# Mutating a minibinder against a biotin carrier protein

The target is the biotin carboxyl carrier protein of acetyl-CoA carboxylase from Myxococcia.

Target sequence: MVVRAPTSGRLYRKPGPDRPPFVEVGSVVEPGATLCLLEVMKTFHRVAYGGDGLPARARVVAFLVDDEADVDAGDPIVQVEPA

Starting binder: SSEEDAEFEFKVSRLRETMDEAKANGGSEEDLEDIGKMVRSIIELHPERADIVLRIVRRFLNQ

Folding the sequences together gives this model.
């Protein structure tokens, strides 16, 4: 099961340099948890866990993109499993 | 929270970089629109810190 980028942009896994990521591998997430930030044409978006086809409670298995990577809409960004 | 503080400070650092780019490019209308978009985006996500952001913008515009 994967969470996908809602739009194209620059993805930030961390809330700032020298900070831990918003979530780590093994983190348990529920709807509304911030997974990453996405910067789209100078506008910030929090990418929150949730949506149809995803479990109500999930464990982060892997990040599928590097911090500060450019992504396209629909790209897989986080892999999860039912927790 | 300290995570929200770090997130806000990161966005402010991105705003300052955007302002620096605008100055380097001569302050075009497009650059100023980009600053405005980023300011609105930060305030939407951190409405309780709007005064800080607007102070930064005002100082930039007065240079």
């Amino acid at each position: 099961m994967v969470v996908r980028a809602p739009t194209s942009g620059r993805l930030y896994r961390k809330p700032g340099p020298d900070r831990p990521p918003f979530v780590e591998v093994g983190s348990v997430v529920e709807p509304g948890a911030t997974l990453c930030l996405l910067e789209v044409m100078k506008t910030f978006h929090r990418v929150a866990y949730g949506g149809d086809g995803l479990p109500a409670r999930a464990r982060v298995v892997a990040f599928l993109v590097d911090d500060e990577a450019d992504v396209d809409a629909g790209d897989p960004i986080v892999q999860v499993e039912p927790a | 929270s300290s995570e929200e503080d770090a997130e806000f400070e990161f966005k402010v650092s991105r705003l300052r970089e955007t302002m620096d780019e605008a100055k380097a490019n001569g302050g075009s209308e497009e650059d100023l629109e980009d600053i405005g978009k980023m300011v609105r985006s930060i305030i939407e996500l951190h409405p309780e810190r709007a005064d800080i952001v607007l102070r930064i913008v005002r100082r930039f515009l007065n240079q």

All structures and binding effects here come from computed models of the complex, not from measurements.

## Where the two helices meet the target

The first design, F10S/E21Q, sharply reduces predicted binding. In the starting binder, F10 rests against target Y12, P15 and L37, while E21 forms a salt bridge with target K42. Removing both the ring and the charge leaves no reliable docking arrangement, and either loss could be responsible. The starting binder remains the incumbent, the best design so far.

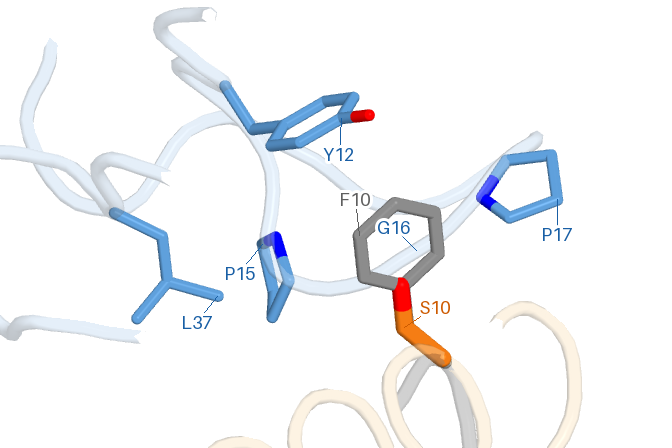
F10S overlaid on the earlier pose near target Y12, P15 and L37, with the old side chain gray, the new one orange and target residues blue. The close-ups each come from a single predicted structure, whose polar contacts are dashed; only those that persist from model to model count as bonds in the text.

With A6M/L45V, predicted affinity falls steeply. Binder A6 originally touches target P15, and L45 lies against target F44 and R46. Methionine may crowd the first site while valine falls short at the second, but the mutant's placement is too uncertain to tell.

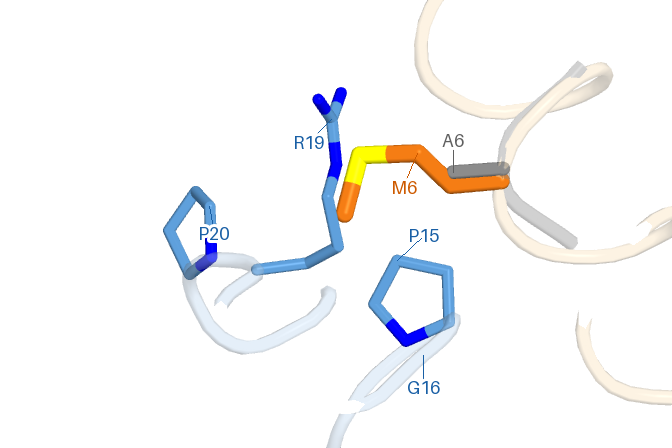
A6M overlaid on the earlier pose, beside target P15, G16 and R19.

K11M/K37R greatly improves predicted binding. Binder M11 keeps lysine's packing against target L37 and F44 without putting a positive charge near target R46. Binder R37 forms a hydrogen bond to the backbone of target M41, a residue that lysine only grazed. Both changes plausibly help, and both pass into the new incumbent.

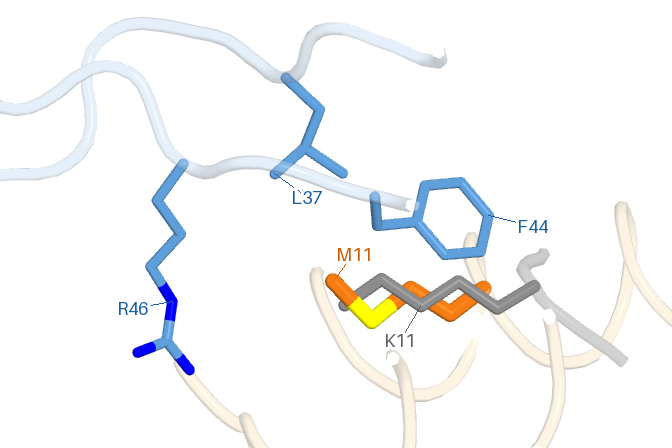
K11M beside target L37, F44 and R46.

## Around target K42 and F44

Predicted affinity decreases with E9Q/T18Y/D34K. Binder Q9 gives up a salt bridge to target R19, and the hydrogen bond from binder R37 disappears too. Y18 and K34 still touch target K42, but swapping aspartate for lysine beside that positive residue may add repulsion. A new contact between binder E3 and target F22 apparently cannot compensate.

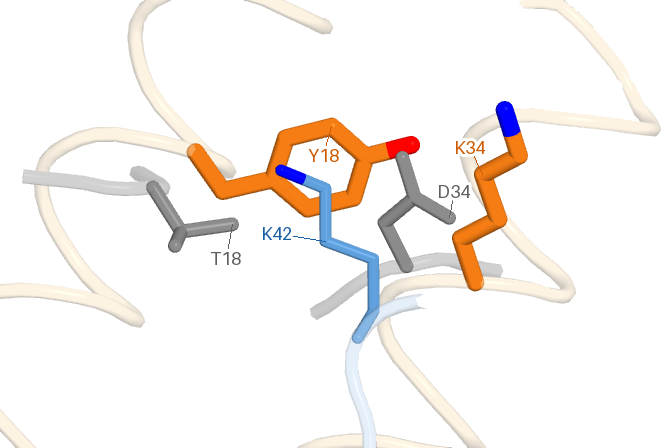
T18Y and D34K around target K42.

E44R/L54E increases predicted affinity and becomes the incumbent. Binder E44 had no stable contact, whereas the longer arginine donates a hydrogen bond to the backbone of target F44. Position 54, on the binder's third helix, has no lasting contact in either form. That makes arginine the likelier contributor, though the pair does not isolate it.

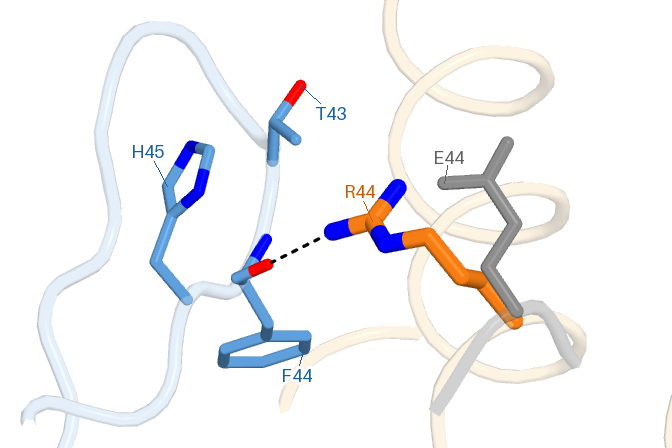
E44R alongside target T43, F44 and H45.

Next comes I42V/L45T, for which predicted binding is reduced. Binder V42 still reaches target F44. T45 keeps its packing and backbone hydrogen bond with target R46 but loses the F44 contact, and binder E7 stops packing against R46. The smaller side chains probably cover the target's hydrophobic ring less well.

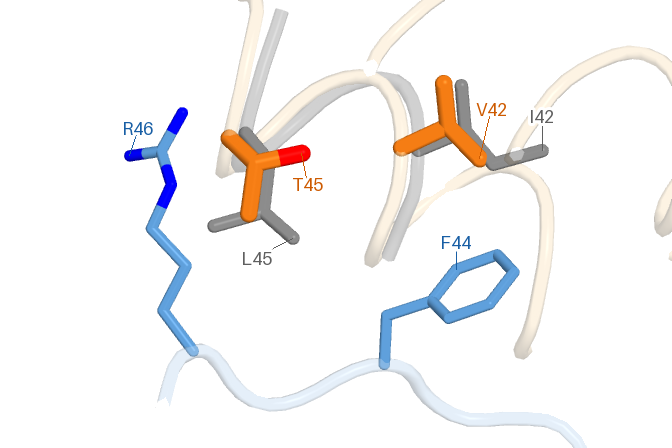
I42V and L45T with target F44 and R46.

## The first helix and its neighbors

E7P/L45Q brings a large decrease in predicted affinity. The incumbent's E7 touches target L37 and forms a salt bridge with target R46, while its L45 covers target F44 and R46. The mutant cannot be placed with confidence. Proline removes the charge and may distort the helix, and glutamine is a polar substitute at a largely hydrophobic contact.

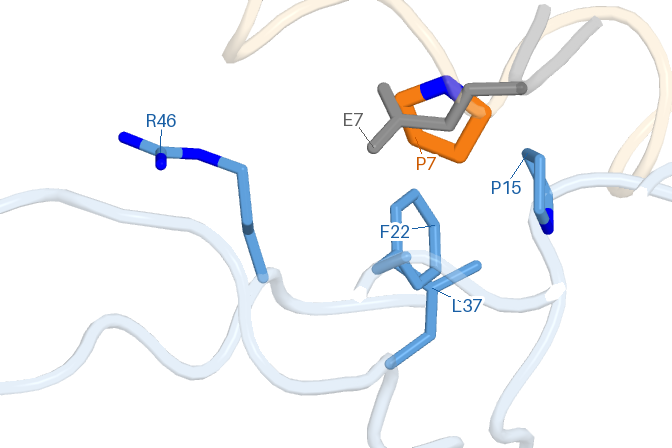
E7P near target P15, F22, L37 and R46.

For A6G/H46Y, predicted binding is reduced. Without alanine's methyl group, binder G6 only brushes target P15 and R19, and glycine may also loosen the helix. Binder Y46 retains histidine's hydrogen bond to target R46, but that arginine loses its packing with binder E7 and its backbone hydrogen bond with binder L45.

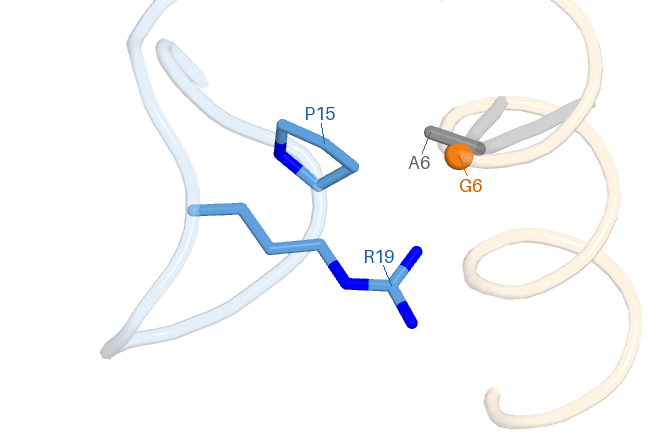
A6G next to target P15 and R19.

R14Q/R37K lowers predicted affinity by a wide margin. Binder R14 forms a salt bridge with target E39 and a hydrogen bond with target Y12; glutamine keeps only the packing against target F44. Returning binder position 37 to lysine removes the bond to the backbone of target M41. Binder T18 and E21 also lose hold of target K42, suggesting that the disturbance spreads along the helix.

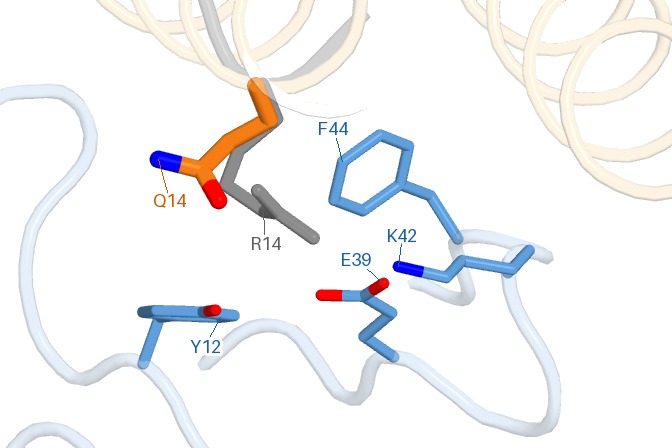
R14Q among target Y12, E39, K42 and F44.

## Behind the contact surface

Predicted binding is improved by K23R/I35V/V39A, and all three mutations are carried forward. None of these binder positions makes a steady contact with the target before or after, so direct contacts do not explain the gain. Smaller side chains at 35 and 39 might let the helices settle differently, but that is conjecture.

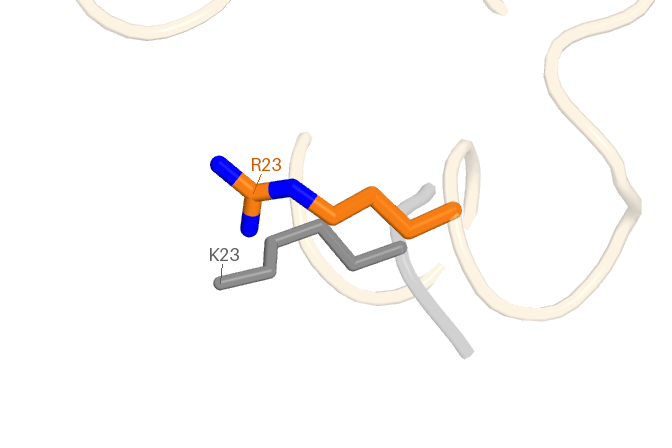
K23R, with no target residue near enough to be drawn.

## Facing the target's loops and strands

With A6I/T18S, predicted binding drops far below the incumbent's. Binder I6 touches target R19 as alanine does, but S18 scarcely reaches target K42, and binder E3 loses its contact with target F22. Designs with glycine, methionine and isoleucine at position 6 have all fallen short. Alanine may be the best fit, although each had a second mutation.

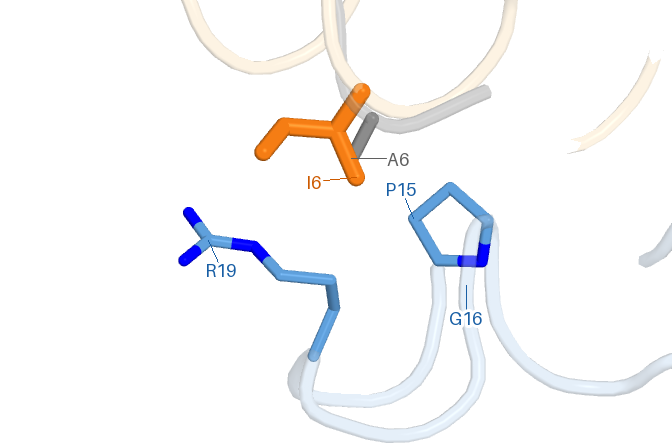
A6I beside target P15, G16 and R19.

M11I/R37A decreases predicted affinity. The binder's flexible M11 spans target L37 and F44, whereas the shorter, branched isoleucine reaches only F44. Alanine has no side-chain donor to replace R37's hydrogen bond to target M41. Binder T18, M38 and S41 also shed some packing. Reach seems useful at both mutated positions.

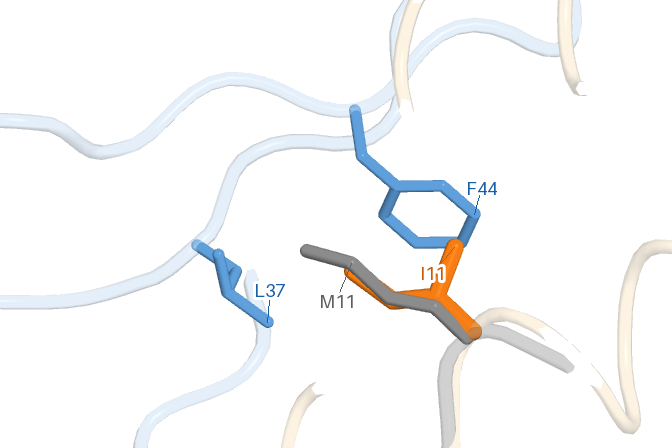
M11I with target L37 and F44.

A large reduction in predicted binding follows E7Q/E21Y. Binder Q7 still touches target L37 but loses the salt bridge to target R46 and a backbone hydrogen bond with target P15. Y21 makes no stable contact in place of the bridge to target K42. Glutamine is close to glutamate in shape, which suggests that charge matters, though the two effects cannot be separated.

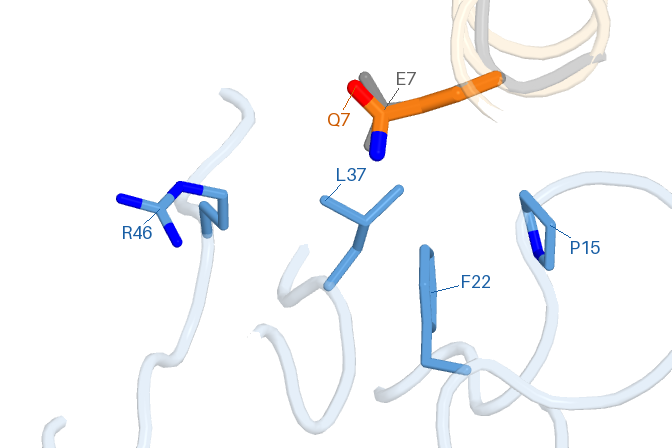
E7Q near target P15, F22, L37 and R46.

F10M/R14K reduces predicted binding. Binder M10 stays against target G16 but trades target Y12 for P15. Binder K14 lies against target Y12 and F44 and, despite its charge, makes no salt bridge to target E39. These conservative swaps may lack the shapes that suit the site: a flat ring and arginine's broad charged tip.

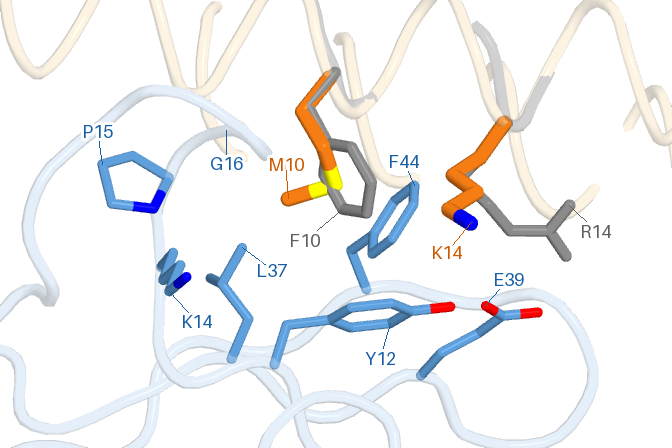
F10M and R14K among target Y12, P15, G16, E39 and F44.

## Along the target's strand and at the rim

Predicted affinity decreases sharply with M38E/S41Y. The incumbent's M38 nestles against target E39, K42 and F44, and its small S41 hydrogen bonds to the backbone of target F44. No dependable complex emerges for the mutant. Glutamate would bring negative charge near target E39, and tyrosine may be too bulky for such a close approach.

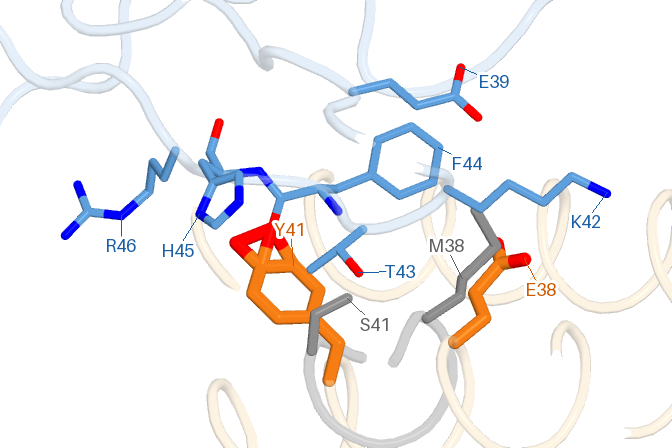
M38E and S41Y with target E39, K42, T43 and F44.

T18W/R44H leaves predicted binding much reduced. Binder W18 still touches target K42, but that lysine's salt bridge with binder E21 is gone, perhaps displaced by the large ring. Binder H44 loses arginine's hydrogen bond to the backbone of target F44, consistent with a need for a long donor there.

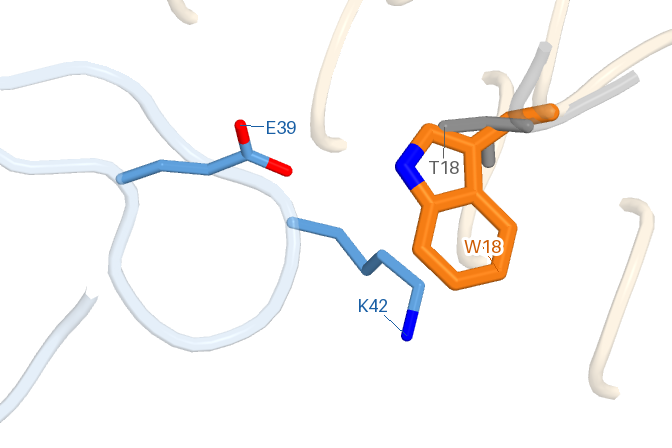
T18W beside target E39 and K42.

With S2D/I42M, predicted affinity decreases. Binder S2 hydrogen bonds to target R19, yet aspartate hardly contacts it despite the complementary charge. Binder E3 also loses target F22. M42 lies against target F44 as isoleucine did, so the visible losses are at the binder's N-terminus, though methionine may contribute.

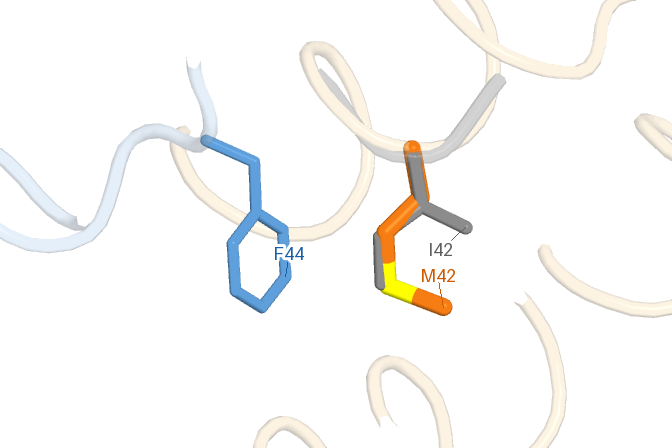
I42M next to target F44.

## What this target wants from a binder

The best design overall carries K11M/K23R/I35V/K37R/V39A/E44R/L54E. Its interface is modelled with confidence, and its predicted binding is greatly improved over the start.

Final binder: SSEEDAEFEFMVSRLRETMDEARANGGSEEDLEDVGRMARSIIRLHPERADIVERIVRRFLNQ

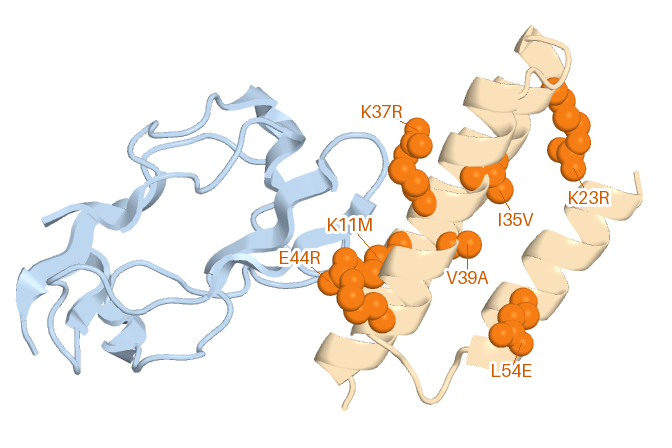
The final complex, with the target pale blue, the binder pale orange and side chains that differ from the start as orange spheres.

Because mutations were always combined, preferences at single positions are inferences. The predictions favor hydrophobic cover for target F44, supplied by binder M11, M38, I42 and L45, with M11 also reaching target L37. Nearby, they favor the binder's aromatic F10 against target Y12 and its compact A6 beside target R19.

Around that center, the favored charges pair binder E7 with target R46, binder R14 with target E39, and binder E21 with target K42. The target's backbone offers further anchors: M41 for the binder's long R37, and F44 for its small S41 and long R44. At the rim, binder S2 and T18 meet target R19 and K42, respectively.

The predictions argue against neutralizing the salt bridges, shortening the arginines or L45, placing charge at binder positions 11 or 38, and adding bulk at 6, 18 or 41. They also disfavor glycine at 6 and proline at 7, where the first helix meets the target's loop.